Side-chain substitutions in a minibinder against a Nocardia DUF4254 protein

A tryptophan, its broad indole ring set on a helix, is the landmark of this site on a DUF4254 domain-containing protein from Nocardia. The binder is a helical protein of 92 residues. All structures and outcomes below are computed, and none has been measured.

Target sequence: MEQCVSHYPATRSGSLPDCYAVLAAFRADDSDRQVVHYVLRCARVLARLHRIRLVRAESDRVDERRTELVDAVDHWIRTHVPAPPRACAPDIRPGVAVDQLAAAYVHAESVLNAEHTRDELHHAWSRVGYLAAQWSDLVTAVVQGQPAPPRTV

Starting binder: DLKKEADEVLKKVAGASQEEAKKILEKFIKEAAKKHPKFKKEEIGFKLLAHVFKNYPDNPEVIIAVIVYVINAFKISAEQLKEILKEYDKED

This is the structural model for those sequences.
């Protein structure tokens, strides 16, 4: 276990980052050593792709790369996060949830940096809040599942 | 009043780590609930979140800290959060 470079902690983590870590990753640059978990690294890139989409509205390469990252997040979770005893399928795929949260965060960021009304900015941050709660619900479903039924006396 | 107490707390949150912000917010909520017994802790938390959206929209660090705290402390589902924010948005 002396390999601090070739065996990233993210590849050995069985847990998922919380919504705070995901939101922080959207703001992180490449030098931020707190962004280690694979899902967080994907989240950082997804946010960057959404920022590119703001200035290059038609970019098939950007959307293709986003799709690849969404699929990569789903695959990583399926292969590295142990299924709980009573697994619960979330309503939304984890990669899609991260991508939607990234889009909402980048949108709120862009509204903040432009001329805006109070209602526009409030609505944008409310959507970020909603999607952050969705991620928290998803993490619970994927990691903890459902409690055992009480019928086993 | 509660609004002025919230603004003082949010100044501290803006300069704090995630763990420090959690402790600051938890202490504020607990003490505010004692001072304002007609509000439950949960209600004070939601009022704080609405206050942050309305008055600190240009401070993502504060917004994120309060969003994350409210979600985790009160175990709120996405649907519950959406409905609660609609209710508090109608207050003005």
């Amino acid at each position: 276990m002396e390999q601090c470079v070739s065996h990233y902690p993210a590849t050995r983590s069985g847990s998922l980052p919380d919504c705070y870590a995901v939101l922080a990753a959207f703001r992180a640059d490449d030098s931020d050593r707190q962004v280690v978990h694979y899902v967080l690294r994907c989240a950082r890139v997804l946010a960057r792709l959404h920022r590119i989409r703001l200035v290059r509205a038609e970019s098939d390469r950007v959307d293709e790369r986003r799709t690849e990252l969404v699929d990569a997040v789903d695959h990583w979770i399926r292969t590295h996060v142990p299924a709980p005893p009573r697994a619960c399928a979330p309503d939304i795929r984890p990669g899609v949830a991260v991508d939607q949260l990234a889009a909402a965060y980048v949108h709120a960021e862009s509204v903040l940096n432009a001329e805006h009304t109070r209602d526009e900015l409030h609505h944008a941050w409310s959507r970020v809040g909603y999607l952050a709660a969705q991620w928290s619900d998803l993490v619970t479903a994927v990691v903890q599942g459902q409690p055992a039924p009480p019928r086993t006396v | 009043d509660l609004k002025k107490e919230a603004d003082e707390v949010l100044k501290k949150v803006a300069g704090a780590s995630q763990e420090e912000a959690k402790k600051i917010l938890e202490k504020f909520i607990k003490e505010a609930a004692k001072k304002h017994p007609k509000f439950k802790k949960e209600e004070i938390g939601f009022k704080l979140l609405a206050h942050v959206f309305k008055n600190y929209p240009d401070n993502p660090e504060v917004i994120i800290a309060v969003i994350v705290y409210v979600i985790n402390a009160f175990k709120i589902s996405a649907e519950q959060l959406k409905e609660i924010l609609k209710e508090y948005d109608k207050e003005d």

The tryptophan is target W125. Each mutant is made from the best design so far and compared with it.

Mutant 1. In N55Q/A65I/L81F, binder N55 (helix 3) and A65 (helix 4) have no steady target contact, while L81 (helix 5) grazes target G129. Applied together, the substitutions are predicted to be highly beneficial for binding, and all are kept. Q55 makes no steady contact, I65 brushes target Y20, and F81 lies against target S126, G129 and Y130. Glycine leaves room for a ring, which may explain the gain, though no substitution is tested alone.

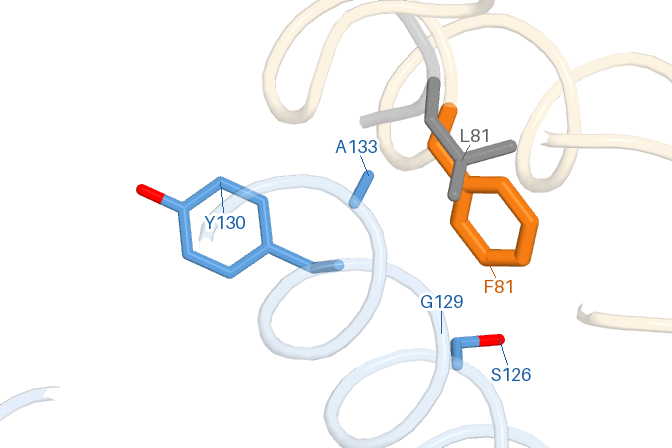
L81F beside target S126, G129, Y130 and A133, with the old side chain gray, the new one orange and target residues blue. Only one of the repeated predictions is pictured each time, with dashes for its possible hydrogen bonds; a bond that most other predictions lack is treated as absent in the text.

Mutant 2. F53Q replaces a helix 3 ring that rests on target H122 and W125. This change is expected to lower affinity sharply. Glutamine hydrogen-bonds to H122 but gives up the packing on W125, apparently a poor exchange for nonpolar contact.

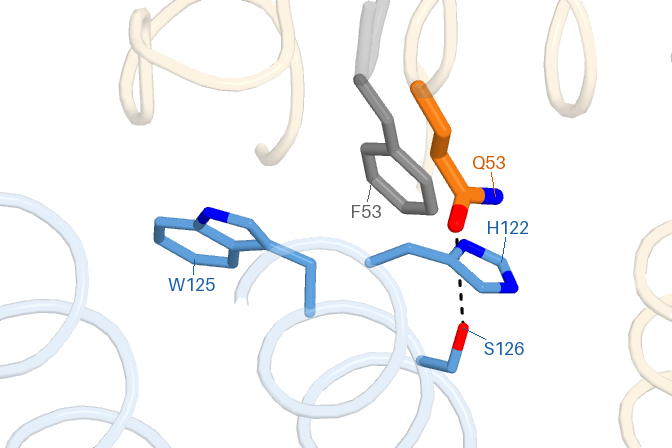
F53Q with target H122, W125 and S126.

Mutant 3. I71R alters a helix 4 residue that packs against target A132 and A133. The variant's affinity probably sinks far below that of the best design so far. Arginine reaches target A133 and S136 and forms a salt bridge with D137, but loses A132, and binder I64 and A78 also lose contacts. A long, charged chain seems ill suited to this alanine patch.

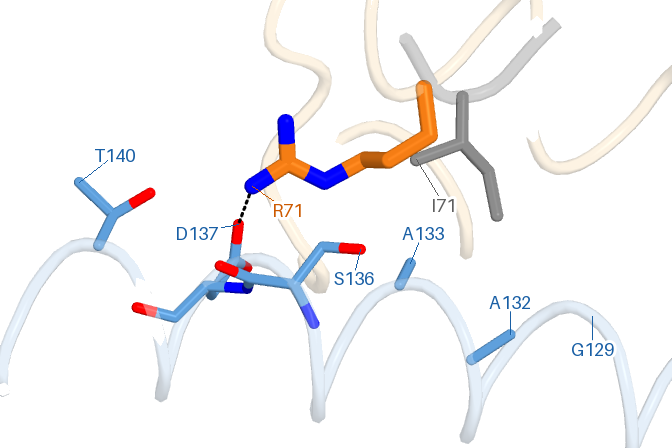
I71R with target G129, A132, A133, S136, D137 and T140.

Mutant 4. A78I enlarges a helix 5 alanine nestled against target Y130, A133 and Q134. The substitution greatly reduces predicted affinity. The binder shifts, I78 meets target R127 and Y130, and contacts with target Y20, G129 and A132 are disturbed. The helices likely approach too closely here to admit a branched side chain.

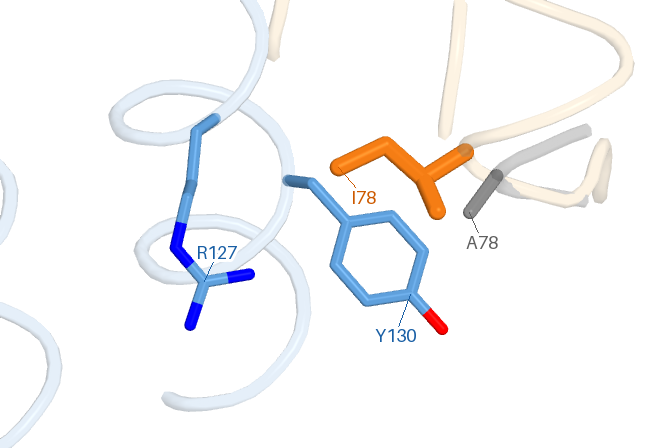
A78I with target R127 and Y130, the old binder overlaid on the new pose.

Mutant 5. I71V shortens the isoleucine that touches target A132 and A133. Applied to this binder, it is predicted to be detrimental to binding. Valine holds A133 but not A132, suggesting that the position needs reach as well as nonpolar character.

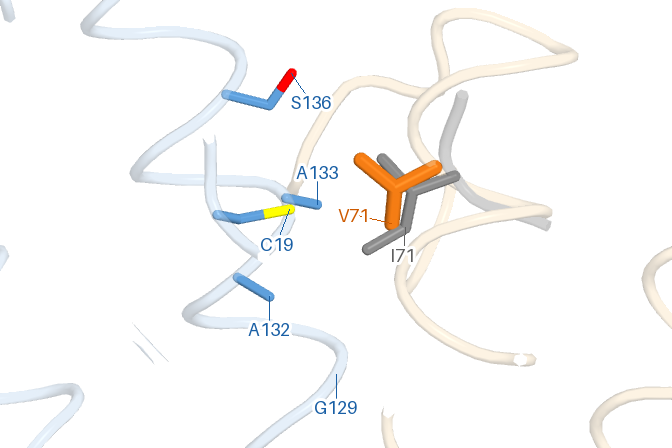
I71V with target C19, G129, A132, A133 and S136.

Mutant 6. V68S puts a hydroxyl on helix 4, where valine contacts target C19 and Y20. It is expected to raise affinity greatly and is carried forward. Serine still packs on Y20 and hydrogen-bonds to its backbone, while binder I71 gains contact with target C19. A small polar residue may suit the backbone groups available near the start of this target helix.

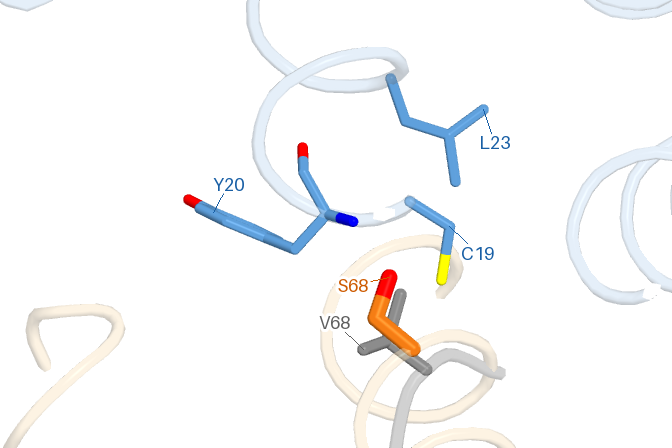
V68S with target C19, Y20 and L23.

Mutant 7. I64D introduces a charge on helix 4, where isoleucine lies against target Y20, L23 and A24. Affinity probably falls far below that of the best design so far. Aspartate keeps L23, forms a salt bridge with target R27 and hydrogen-bonds to Y105, but loses Y20 and A24. The polar bonds likely cannot repay the lost packing and the cost of stripping water from a carboxylate.

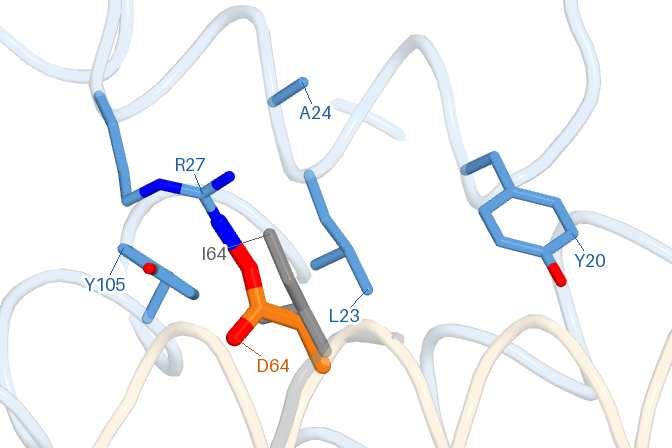
I64D with target Y20, L23, A24, R27 and Y105.

Mutant 8. In Q18A/D58E/E61N, binder Q18 (helix 2) rests on target Y20, D58 (a loop) skims target L112 and L121, and E61 (helix 4) skims target R27. The set is predicted to be neutral and is not kept. A18 still meets Y20, while E58 and N61 stay marginal. Binder S68 loses its hydrogen bond without evident cost, so that bond may not fully explain mutant 6.

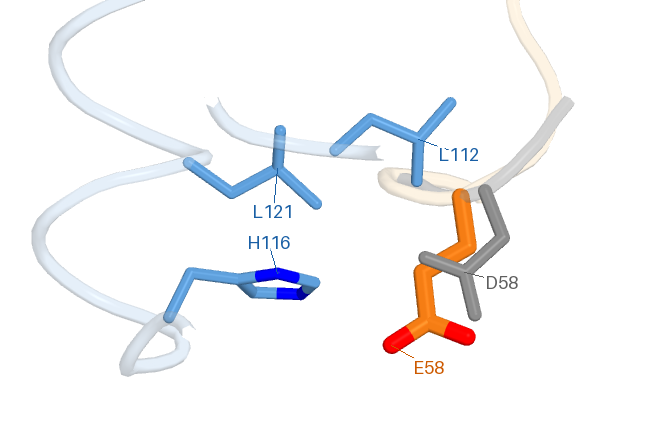
D58E with target L112, H116 and L121.

Mutant 9. In I65L/N72Y/E79Q, binder I65 packs on target Y20, N72 (helix 4) hydrogen-bonds to target D18, and E79 (helix 5) grazes target Y130. The combination is predicted to be neutral for binding and is set aside. L65 and Q79 behave like their predecessors, while Y72 finds no steady partner. Binder Q18 now bonds to D18, perhaps compensating.

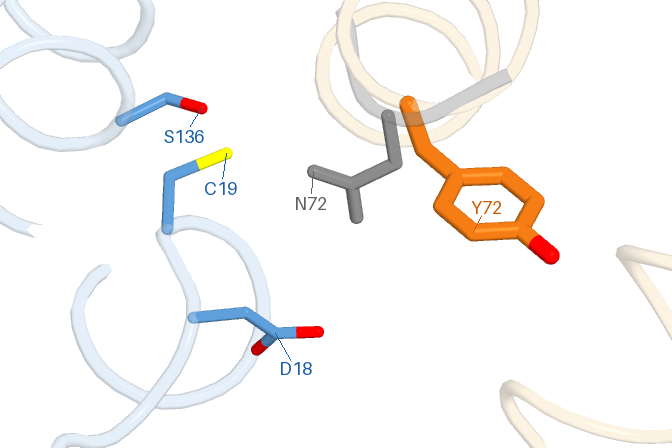
N72Y with target D18, C19 and S136.

Mutant 10. A6M changes a helix 1 residue with no steady target contact. It is expected to leave affinity intact and is not adopted. Methionine also lies away from the interface, which presumably explains the result.

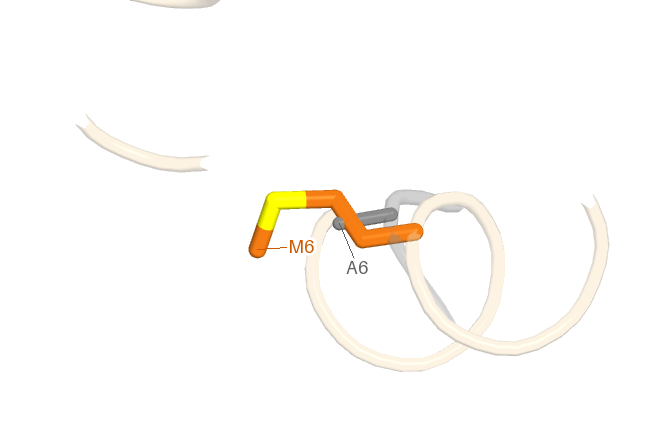
A6M, with no target residue close enough to be drawn.

Mutant 11. D89Y replaces a helix 5 aspartate that hydrogen-bonds to target H122. The variant's affinity probably stays level, and D89 remains. Tyrosine packs against the same histidine, so one kind of contact appears to stand in for the other.

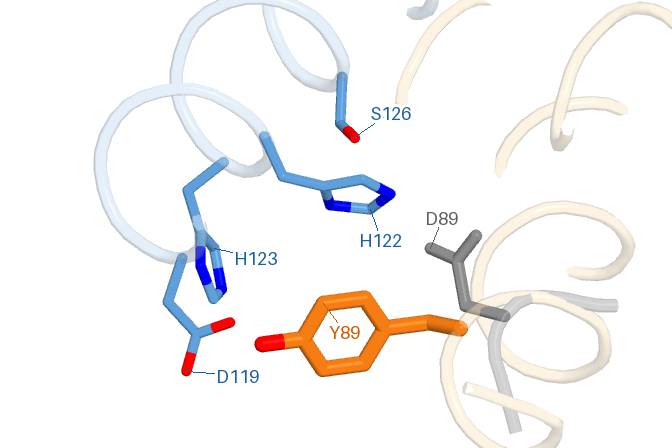
D89Y with target D119, H122, H123 and S126.

Mutant 12. D58K/P60A/F81Y changes the loop aspartate, a helix 4 proline lying on target L112 and W125, and the ring covering target G129, Y130 and A133. The set is neutral for predicted affinity and is not kept. K58 packs on L112 and forms a salt bridge with target E115, A60 retains only W125, and Y81 retains G129 and Y130. Gains and losses may cancel.

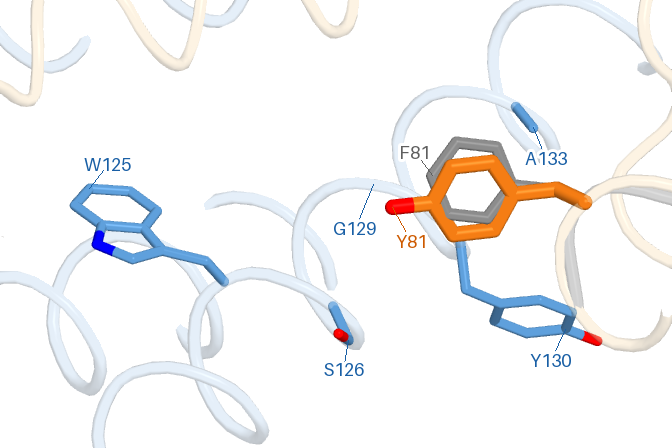
F81Y with target W125, S126, G129, Y130 and A133.

Mutant 13. In F53H/E61Q/I65Y, binder F53 contacts target H122, W125 and S126, E61 skims target R27, and I65 contacts target Y20. These substitutions are predicted to be detrimental to binding. H53 packs on H122 and W125 and hydrogen-bonds to H122, Q61 bonds to R27, and Y65 stays on Y20, while binder S68 loses its hydrogen bond. Polarity at position 53 could be the cause, as in mutant 2, but it is not isolated here.

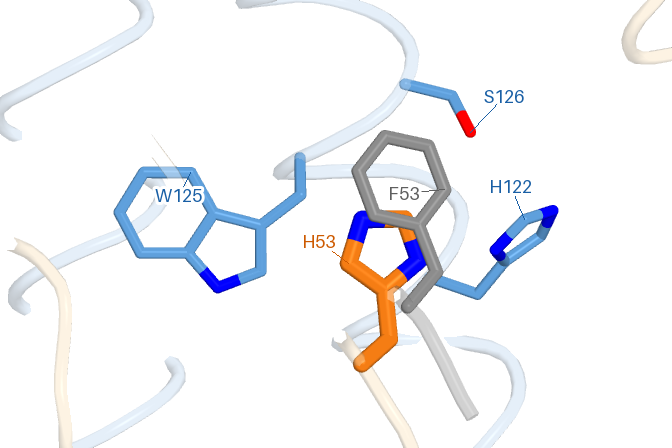
F53H with target H122, W125 and S126.

Mutant 14. F53L puts an aliphatic side chain in place of the ring on target H122, W125 and S126. It is expected to raise affinity and is carried forward. Leucine touches those residues only lightly, so the contacts do not explain the gain. A smaller group that remains nonpolar may simply fit more easily.

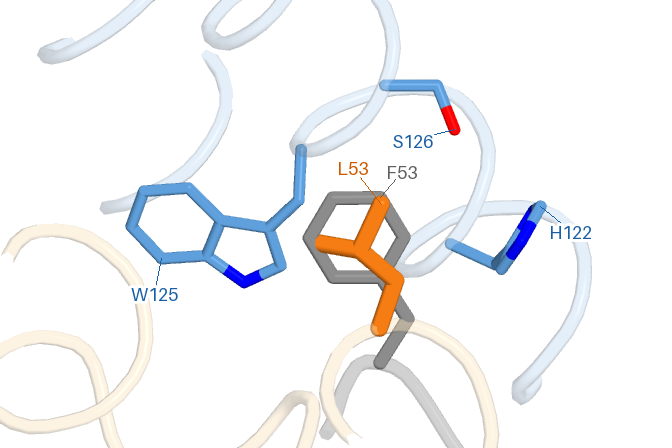
F53L with target H122, W125 and S126.

Mutant 15. In P57D/D58Q/P60A, binder P57 (a loop) packs on target R118 and L121, and its backbone hydrogen-bonds to target W125. D58 skims target L112 and L121, and P60 lies on L112 and W125. Affinity probably stays level, and the set is not kept. D57 and Q58 make only glancing contacts, and A60 holds W125. New contacts from binder L53 to W125, K54 to target H122 and E61 to target Y20 may offset the losses.

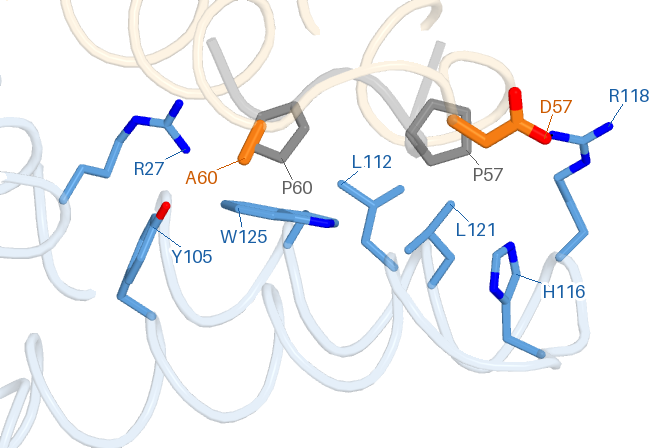
P60A and P57D with target R27, Y105, L112, H116, R118, L121 and W125.

Mutant 16. In E19F/L53K/N72Q, binder E19 has no steady target contact, L53 lightly touches target H122, W125 and S126, and N72 bonds to target D18. The set greatly reduces predicted affinity. The binder shifts: F19 meets target Q34, K53 only grazes H122, and Q72 rests on D18. Binder P57 loses its hold on target L121 and W125, and I64 leaves target Y20. A charge at position 53 is a plausible cause, though the other substitutions may contribute.

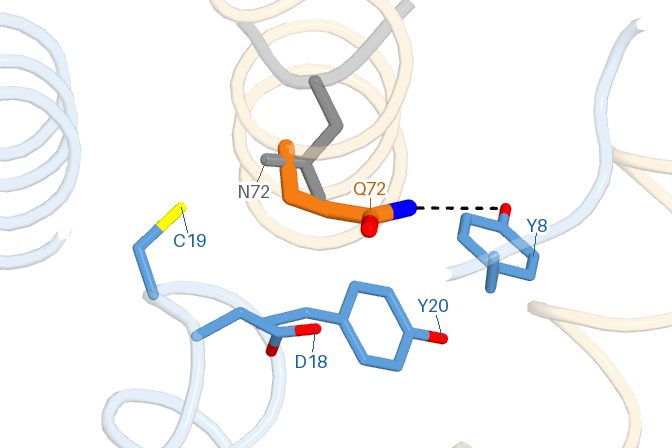
N72Q with target Y8, D18, C19 and Y20.

The best design overall is mutant 14, which carries F53L/N55Q/A65I/V68S/L81F. It is predicted to bind far better than the starting binder, with a confidently modelled interface.

Final binder: DLKKEADEVLKKVAGASQEEAKKILEKFIKEAAKKHPKFKKEEIGFKLLAHVLKQYPDNPEVIIIVISYVINAFKISAEQFKEILKEYDKED

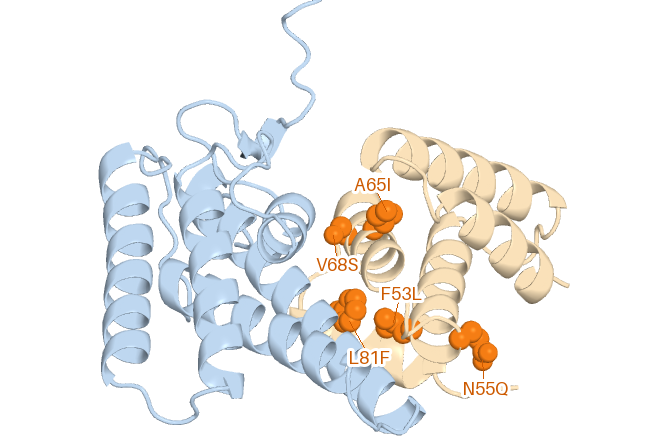
The final complex, with the target pale blue, the binder pale orange and side chains that differ from the start as orange spheres.

The predictions favor close, mostly nonpolar packing from binder helices 4 and 5, with side chains sized to their sites. Isoleucine suits position 64, against target Y20 and L23, and position 71, against target C19, A132 and A133. Position 78 favors a small residue, and position 68 favors serine over valine beside the backbone of target Y20. Near target H122 and W125, position 53 does best with leucine. An aromatic ring at 81 over target G129 and a nonpolar residue at 65 are also supported, though only in combined mutants. Positions 18, 58, 60, 61, 79 and 89 appear more tolerant.

The changes to avoid are charges at 64 or 71, a shorter side chain at 71, bulk at 78 and polar groups at 53. On this target, a new salt bridge or hydrogen bond is not predicted to make up for the loss of well-fitted nonpolar contact at those central positions.